Researcher: The surface this nanobody covers is a patch of strands and adjoining loops on a gamma carbonic anhydrase family protein.

The target sequence is: MIREFKGKKPVVSDRAFIDDSAVIMGNVIVEENASIWPHAVVRADDAKIIIKEGAAILDKAFIEAPKEVIIGKGSIISHGAIIHGSVIEENVLVGIGAIVLEVNVGKNSIVAAGAVVTRDVEEGSMVAGVPAKKIRDASKEEIEKTKAMAKELLEKAKYLRKEY

The starting nanobody is: EVQLQASGGGLVQPGGSLRLSCAASGIDVGTDVMSWYRQAPGKQREVVATIIIFGITKYQDSVEGRFTISRDMAKNTVYLQMNSLKPEDTAVYFCNALDLRNNKPEYWGQGTQVTVSS

Structure prediction before any mutation:
Amino acid sequence: MIREFKGKKPVVSDRAFIDDSAVIMGNVIVEENASIWPHAVVRADDAKIIIKEGAAILDKAFIEAPKEVIIGKGSIISHGAIIHGSVIEENVLVGIGAIVLEVNVGKNSIVAAGAVVTRDVEEGSMVAGVPAKKIRDASKEEIEKTKAMAKELLEKAKYLRKEY
Amino acid sequence: EVQLQASGGGLVQPGGSLRLSCAASGIDVGTDVMSWYRQAPGKQREVVATIIIFGITKYQDSVEGRFTISRDMAKNTVYLQMNSLKPEDTAVYFCNALDLRNNKPEYWGQGTQVTVSS
């Protein structure tokens, strides 16, 4: 469901894949090959949200913009994760149920499942815990897995319901 | 000026309950990251419970199911209800606030002692 909010309507590429049950509200830009999965909510009630090319917002994820949100190219916001006023750079994996609060997450980083991120994440980092801390660098294998996951999600996204 | 006033500690028998309170001023318990930490003698300060936007709560594994963090936005106060207390819960408990809007300063209250013993 795509809805206007405060006089702003989402701008969605005709090559994006959005499930019928997802909610997209307000000043939201969704670029080509981005995908938004069942029951995800993307709500731009204060500032803009940009979902860049090939990014995937998985089931029941919630994105809100008390300040500008960018979900970078090919990045994955996993099931039930919350992005709040944050910039997620390219090729980032935000793990299941992670919560990212008004920070920058540098490219090629991994946010572990269940982490609560309250400080900026240096590019190429693996962060975990509550509050999240860097526990090591992301490995080359892990960085490539995120890219492979994004490609797999794009293929599956072609089967999302398009009837609106 | 930010102030965090923690209270409600005391001596309790194993299996008992206590409720800690953290009255806050200068921050908003509804929008900032509020946590309870504890520090046992000879140990590092550790996070026990956190409450964030939408009332989402997170707990250290050892206290999950026994402790409940909550807040009262009208009173700008955060609580820690501690049930089924164990001697291992003996520590000084601290209230912590992270102000998301003002370049993320972190604020600490004074500690309140919790002692669980026969």
């Amino acid at each position: 469901m795509i809805r206007e909010f405060k006089g702003k309507k989402p701008v969605v590429s005709d090559r994006a894949f959005i499930d019928d049950s997802a909610v997209i509200m307000g000043n939201v830009i969704v670029e080509e090959n981005a995908s938004i999965w069942p029951h995800a909510v993307v709500r731009a009630d204060d500032a803009k949200i940009i979902i860049k090319e090939g990014a995937a917002i998985l089931d029941k994820a919630f994105i809100e913009a008390p300040k500008e949100v960018i979900i970078g190219k090919g990045s994955i916001i996993s099931h039930g994760a919350i992005i709040h006023g944050s910039v997620i750079e390219e090729n980032v994996l935000v793990g299941i149920g992670a919560i990212v609060l008004e920070v920058n997450v540098g490219k090629n980083s991994i946010v572990a499942a269940g982490a609560v991120v309250t400080r900026d994440v240096e590019e190429g980092s693996m962060v975990a815990g509550v509050p999240a801390k860097k526990i090591r660098d992301a490995s080359k294998e892990e960085i490539e897995k995120t890219k492979a996951m994004a490609k797999e999600l794009l293929e599956k996204a072609k089967y999302l319901r398009k009837e609106y | 000026e930010v102030q965090l006033q923690a209270s409600g500690g005391g001596l309790v028998q194993p299996g008992g309950s206590l409720r800690l309170s953290c009255a806050a001023s200068g921050i908003d318990v509804g929008t900032d990251v509020m946590s309870w930490y504890r520090q046992a003698p000879g140990k590092q300060r550790e996070v026990v419970a956190t409450i964030i936007i939408f009332g989402i709560t997170k707990y250290q594994d050892s206290v999950e199911g026994r402790f409940t963090i909550s807040r009262d936005m009208a009173k700008n106060t955060v609580y820690l209800q501690m049930n089924s207390l164990k001697p291992e819960d003996t520590a000084v408990y601290f209230c912590n606030a992270l102000d998301l809007r003002n370049n993320k300063p972190e604020y600490w209250g004074q500690g309140t002692q919790v002692t669980v013993s026969s």

What does that surface offer?

Modeller: The strands carry the target's F62, E64, I82, H84, I99 and L101, while loops supply G97, E102, V116, T118, R119 and V130, among others. The nanobody meets them with CDR2 and CDR3. Numbering is sequential along each chain and follows no antibody scheme. All structures and binding effects here are computed predictions, not experimental findings. Each variant is compared with the parent, the best design up to that point.

Researcher: The binder's L98, in CDR3, rests against the target's T118. Does the L98D variant lose predicted affinity?

Modeller: Yes, affinity is predicted to drop, and the parent stays. The variant has no reliable pose. Aspartate probably trades a useful nonpolar contact for a charge that is costly to bury.

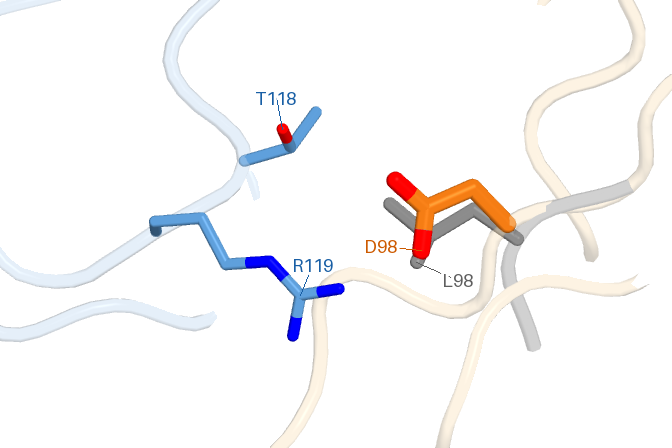
L98D overlaid on the parent's pose near the target's T118 and R119, with the old side chain gray, the new one orange and target residues blue. Dashes in these pictures mark polar contacts in a single prediction; a bond that most other predictions lack is treated as absent in the text.

Researcher: Does L98F improve modelled complementarity at that same T118 contact?

Modeller: No, predicted binding worsens sharply, and L98 stays. Again the binder cannot be placed with confidence. Phenylalanine is nonpolar too, so the site seems to need leucine's size or shape as well.

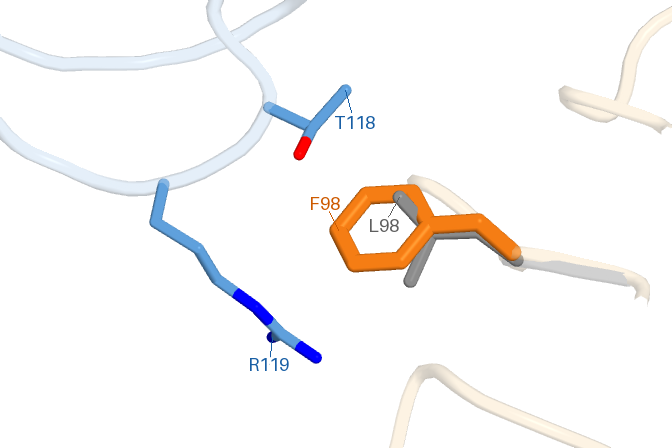
L98F overlaid on the parent's pose, beside the target's T118 and R119.

Researcher: In CDR2, the binder's I56 lies against the target's I99. How does I56F compare with the parent in predicted affinity?

Modeller: It falls far short and is dropped. No dependable pose emerges, but a rigid ring may be too bulky for a spot where two aliphatic side chains meet.

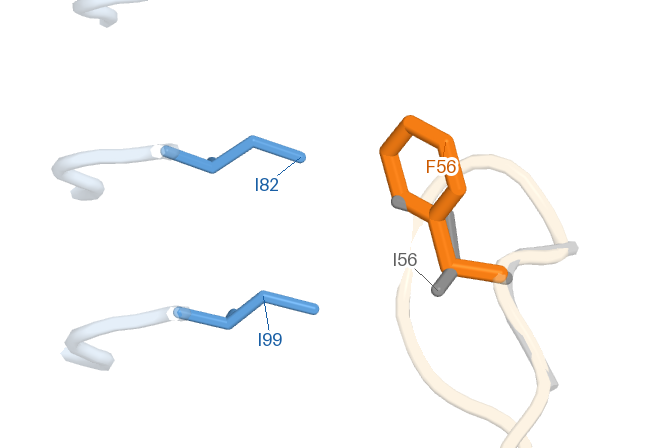
I56F overlaid on the parent's pose, beside the target's I82 and I99.

Researcher: The binder's L100, in CDR3, touches the target's L101. Is L100I something I'd regret ordering, going by the predictions?

Modeller: No, it improves predicted binding and becomes the parent. I100 reaches the target's E102. The binder's K104 gains contact with R119 and stops leaning on E102, while its I52 loses contact with L101. Branching closer to the backbone may seat the loop better without giving up nonpolar character.

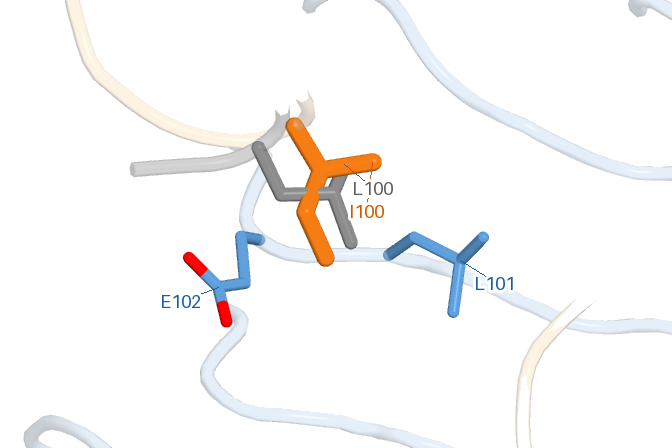
L100I with the target's L101 and E102.

Researcher: The binder's K104, also in CDR3, hydrogen bonds to the backbone of the target's L101, E102 and T118, and lies along T118 and R119. Its own backbone bonds to R119. Does K104S lose modelled affinity?

Modeller: Yes, the predicted loss is large, so lysine stays. The pose becomes uncertain. Serine is presumably too short to reach the backbone carbonyls that accept hydrogen bonds from lysine's charged tip.

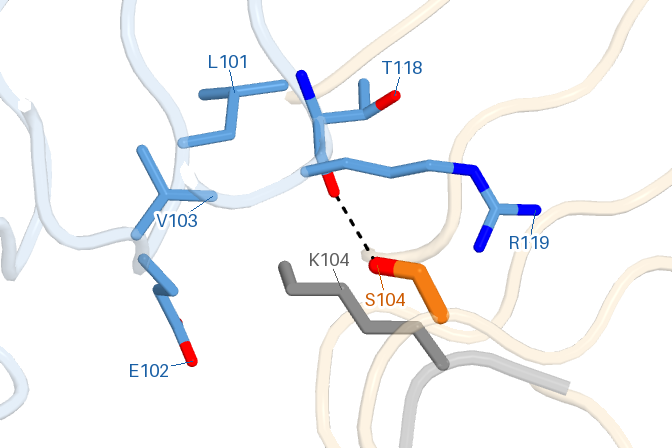
K104S with the target's L101, E102, V103, T118 and R119.

Researcher: The binder's F54, in CDR2, sits against the target's F62. Does F54H improve the predicted fit?

Modeller: Yes, modelled binding improves, and the change joins L100I in the parent. H54 keeps the F62 contact and adds a hydrogen bond to the target's E64, although the binder's K104 loses its side-chain contact with R119. A polar ring probably suits a site where an aromatic and an acidic residue are neighbours.

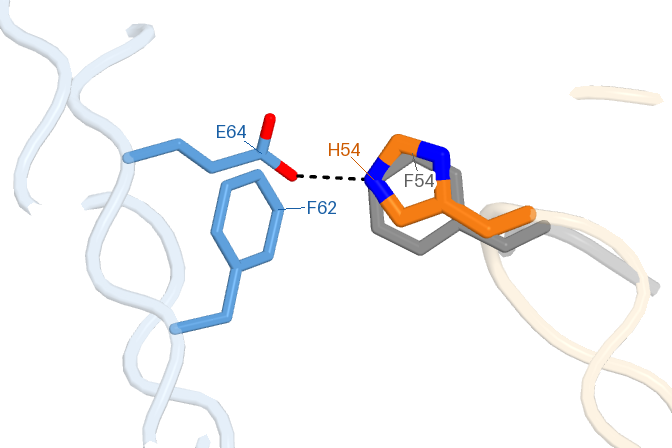
F54H with the target's F62 and E64.

Researcher: In this parent, the binder's I100 touches the target's L101 and E102. How does I100Y compare in expected affinity?

Modeller: It matches the parent closely in the prediction, so I100 stays. Tyrosine keeps both contacts and adds T118. The binder's K58 gains a hydrogen bond to the target's G97 backbone, and its L98 reaches P131. However, H54 loses F62, and K104 loses its bonds to the L101 and E102 backbone. The gains and losses appear to cancel.

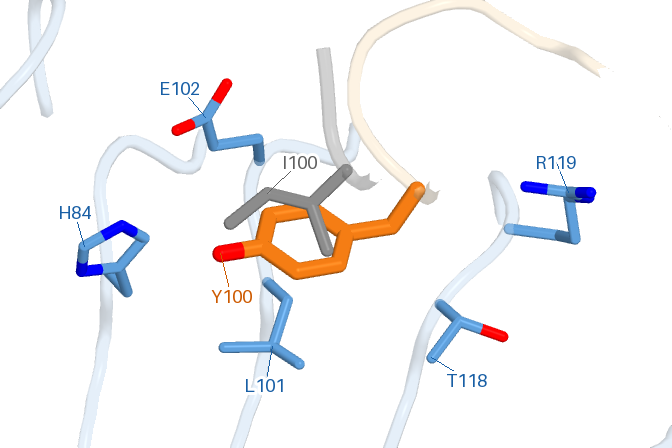
I100Y with the target's H84, L101, E102, T118 and R119.

Researcher: The binder's I53, in CDR2, nestles against the target's H84 and L101. On the modelled binding, would I regret ordering I53H?

Modeller: Probably, since predicted binding gets much worse, and the parent is kept. The variant finds no trustworthy pose. A flat, polar ring is likely a poor substitute for a branched hydrocarbon beside L101.

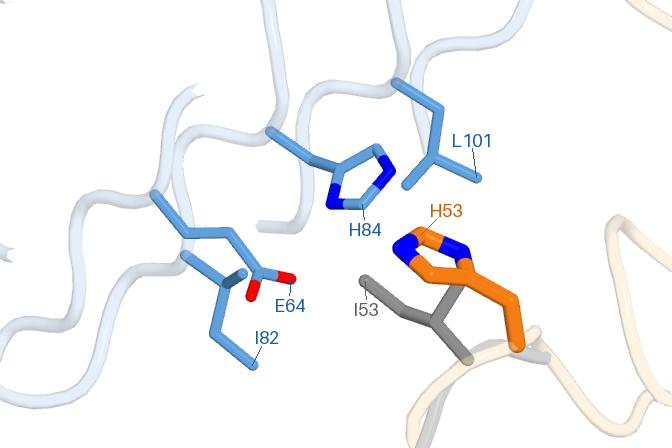
I53H overlaid on the parent's pose, beside the target's E64, I82, H84 and L101.

Researcher: Back at the binder's L98, which touches the target's T118, does L98W lose predicted affinity?

Modeller: Yes, a great deal of modelled affinity is lost, and leucine remains. The placement is again unreliable. Together with L98F, this suggests there is little room for an aromatic ring, while L98D argues against a short acidic side chain.

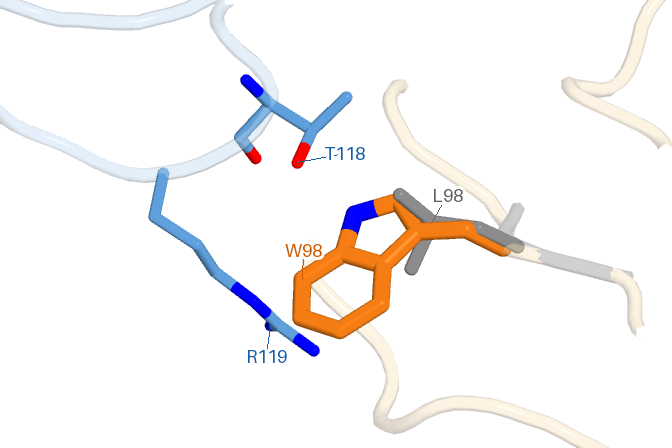
L98W overlaid on the parent's pose, beside the target's T118 and R119.

Researcher: The binder's K104 now hydrogen bonds to the target's L101 and E102 backbone, and through its own backbone to R119. Does K104F improve computed complementarity?

Modeller: No, predicted binding is far worse, and the change is discarded. There is no credible pose to inspect. Phenylalanine has more reach than serine but no side-chain donor, so it presumably leaves those carbonyls without a partner.

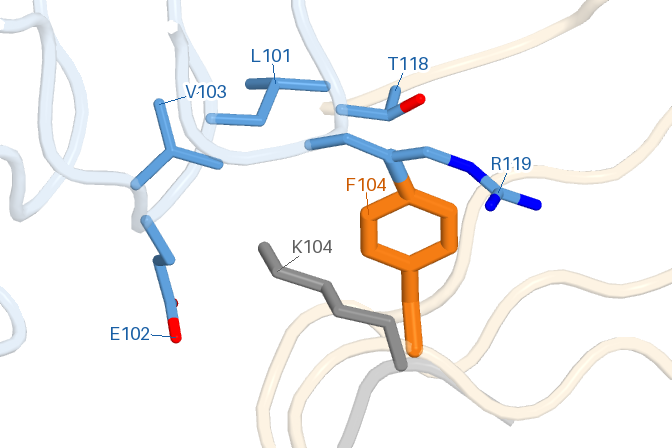
K104F with the target's L101, E102, V103, T118 and R119.

Researcher: The binder's I52, in CDR2, contacts the target's I99. Where does I52Y stand against the parent in predicted affinity?

Modeller: It falls well short, so the parent stands. Its position on the target is unresolved. Tyrosine may crowd the nonpolar surface around I99 and push the neighbouring CDR2 residues out of place.

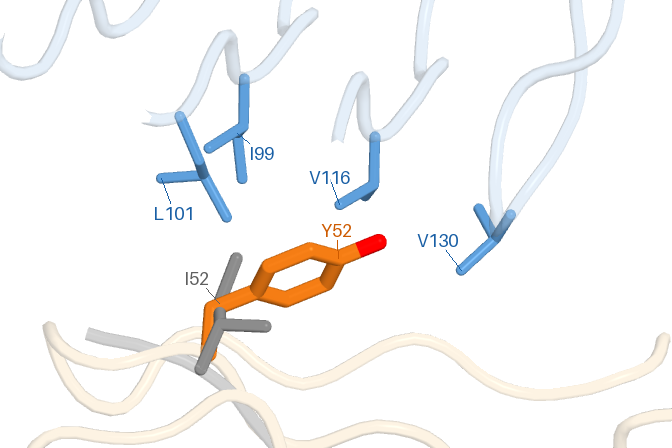
I52Y overlaid on the parent's pose, beside the target's I99, L101, V116 and V130.

Researcher: Take the binder's I53 again, against the target's H84 and L101. Do the predictions say I'd regret ordering I53T?

Modeller: Probably, because modelled binding gets much worse, and I53 is retained. Threonine only grazes H84 and no longer reaches L101. It branches like isoleucine but is smaller and polar. With I53H, that suggests this position needs a substantial nonpolar side chain.

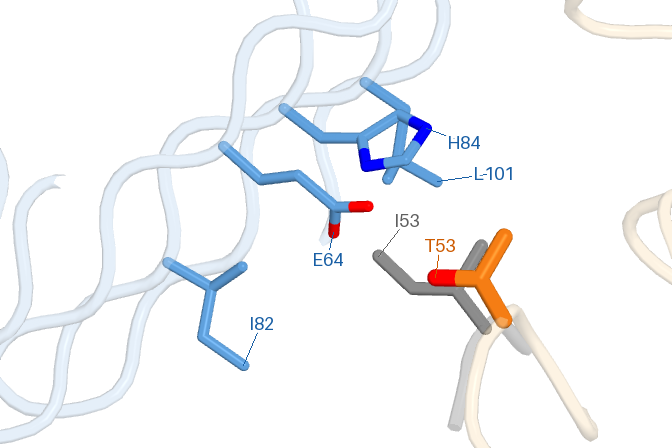
I53T with the target's E64, I82, H84 and L101.

Researcher: The binder's I56 still lies on the target's I99. Does I56L lose expected affinity?

Modeller: No, predicted affinity is about preserved, though without a gain the parent keeps I56. Leucine lightly brushes the target's I82 and I99. The binder's H54 trades contact with F62 for closer contact with E64, and its K104 regains R119. The site seems to accept either aliphatic shape, unlike the phenylalanine ring.

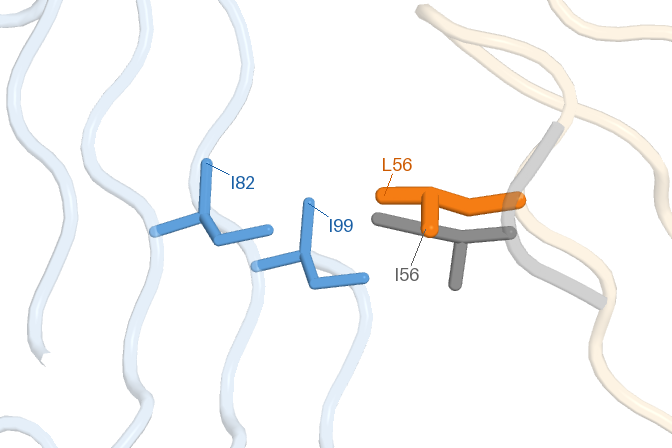
I56L with the target's I82 and I99.

Researcher: The binder's H54 touches the target's F62 and hydrogen bonds to E64. Does H54M improve the modelled interface?

Modeller: No, predicted binding worsens, and histidine stays. Methionine keeps the F62 contact but loses the bond to E64. Both methionine and the original phenylalanine touch F62 only and do less well, which points to that hydrogen bond as histidine's advantage.

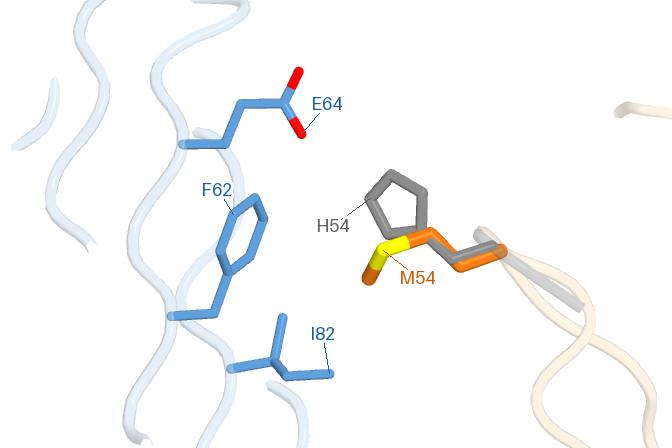
H54M with the target's F62, E64 and I82.

Researcher: Returning to the binder's I52, against the target's I99, how does I52V compare in predicted affinity?

Modeller: It outperforms the parent in the prediction and is carried forward with L100I and F54H. Valine makes only light contact with the target's I99 and V116, so its own contacts don't explain the gain. Elsewhere, the binder's H54 settles against E64 and its K104 against R119. A smaller residue may let the binder sit more comfortably, which would fit the result with tyrosine.

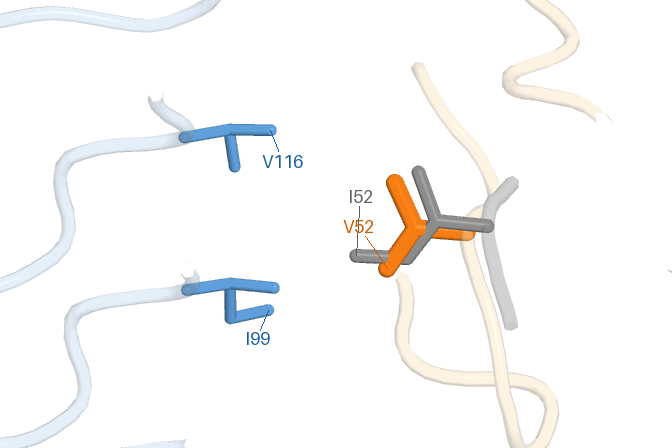
I52V with the target's I99 and V116.

Researcher: Here the binder's K104 bonds to the target's L101 and E102 backbone, lies along T118 and R119, and keeps its backbone bond to R119. Is K104R an order I'd regret, as far as predicted binding goes?

Modeller: Probably, as computed binding gets much worse, so K104 stays. Arginine still bonds to the L101 and E102 backbone, adds a bond to that of T118 and touches E102. But it loses the R119 contacts and brings its positive charge near the target's K67. Repulsion and a bulkier tip may outweigh the hydrogen bonds.

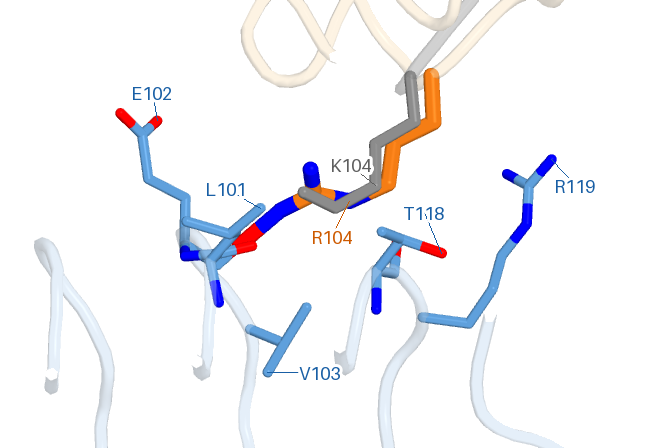
K104R with the target's L101, E102, V103, T118 and R119.

Researcher: Which design comes out best overall?

Modeller: The one carrying I52V, F54H and L100I. It is predicted to bind far better than the start, with moderate confidence in the modelled interface.

Its sequence is: EVQLQASGGGLVQPGGSLRLSCAASGIDVGTDVMSWYRQAPGKQREVVATIVIHGITKYQDSVEGRFTISRDMAKNTVYLQMNSLKPEDTAVYFCNALDIRNNKPEYWGQGTQVTVSS

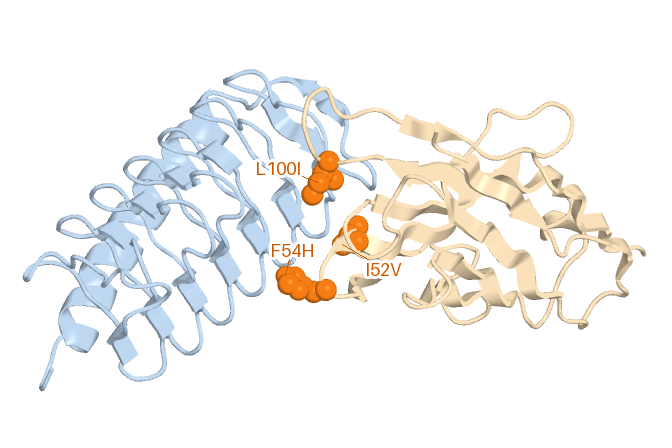
The whole final complex, with the target pale blue, the binder pale orange and the side chains that differ from the start as orange spheres.

Researcher: So what does this target want from a binder?

Modeller: In CDR2, the predictions favor small, nonpolar V52 near the target's I99, and I53 against its H84 and L101. At binder position 54 they favor histidine, which can both touch F62 and hydrogen bond to E64, and at 56, isoleucine or leucine over I99. The binder's T50 and K58 also meet the target around V130, with K58 bonding to the G97 backbone, but neither is varied.

In CDR3, they favor L98 against the target's T118, and isoleucine at 100 beside L101 and E102, where tyrosine does about as well. Position 104 calls for lysine, whose slender chain delivers a charged donor to the target's L101 and E102 backbone.

The predictions argue against large aromatic rings at binder positions 52, 56 and 98, aspartate at 98, and polar replacements for I53. They also disfavor giving up the hydrogen bond from H54 or replacing K104, even with arginine.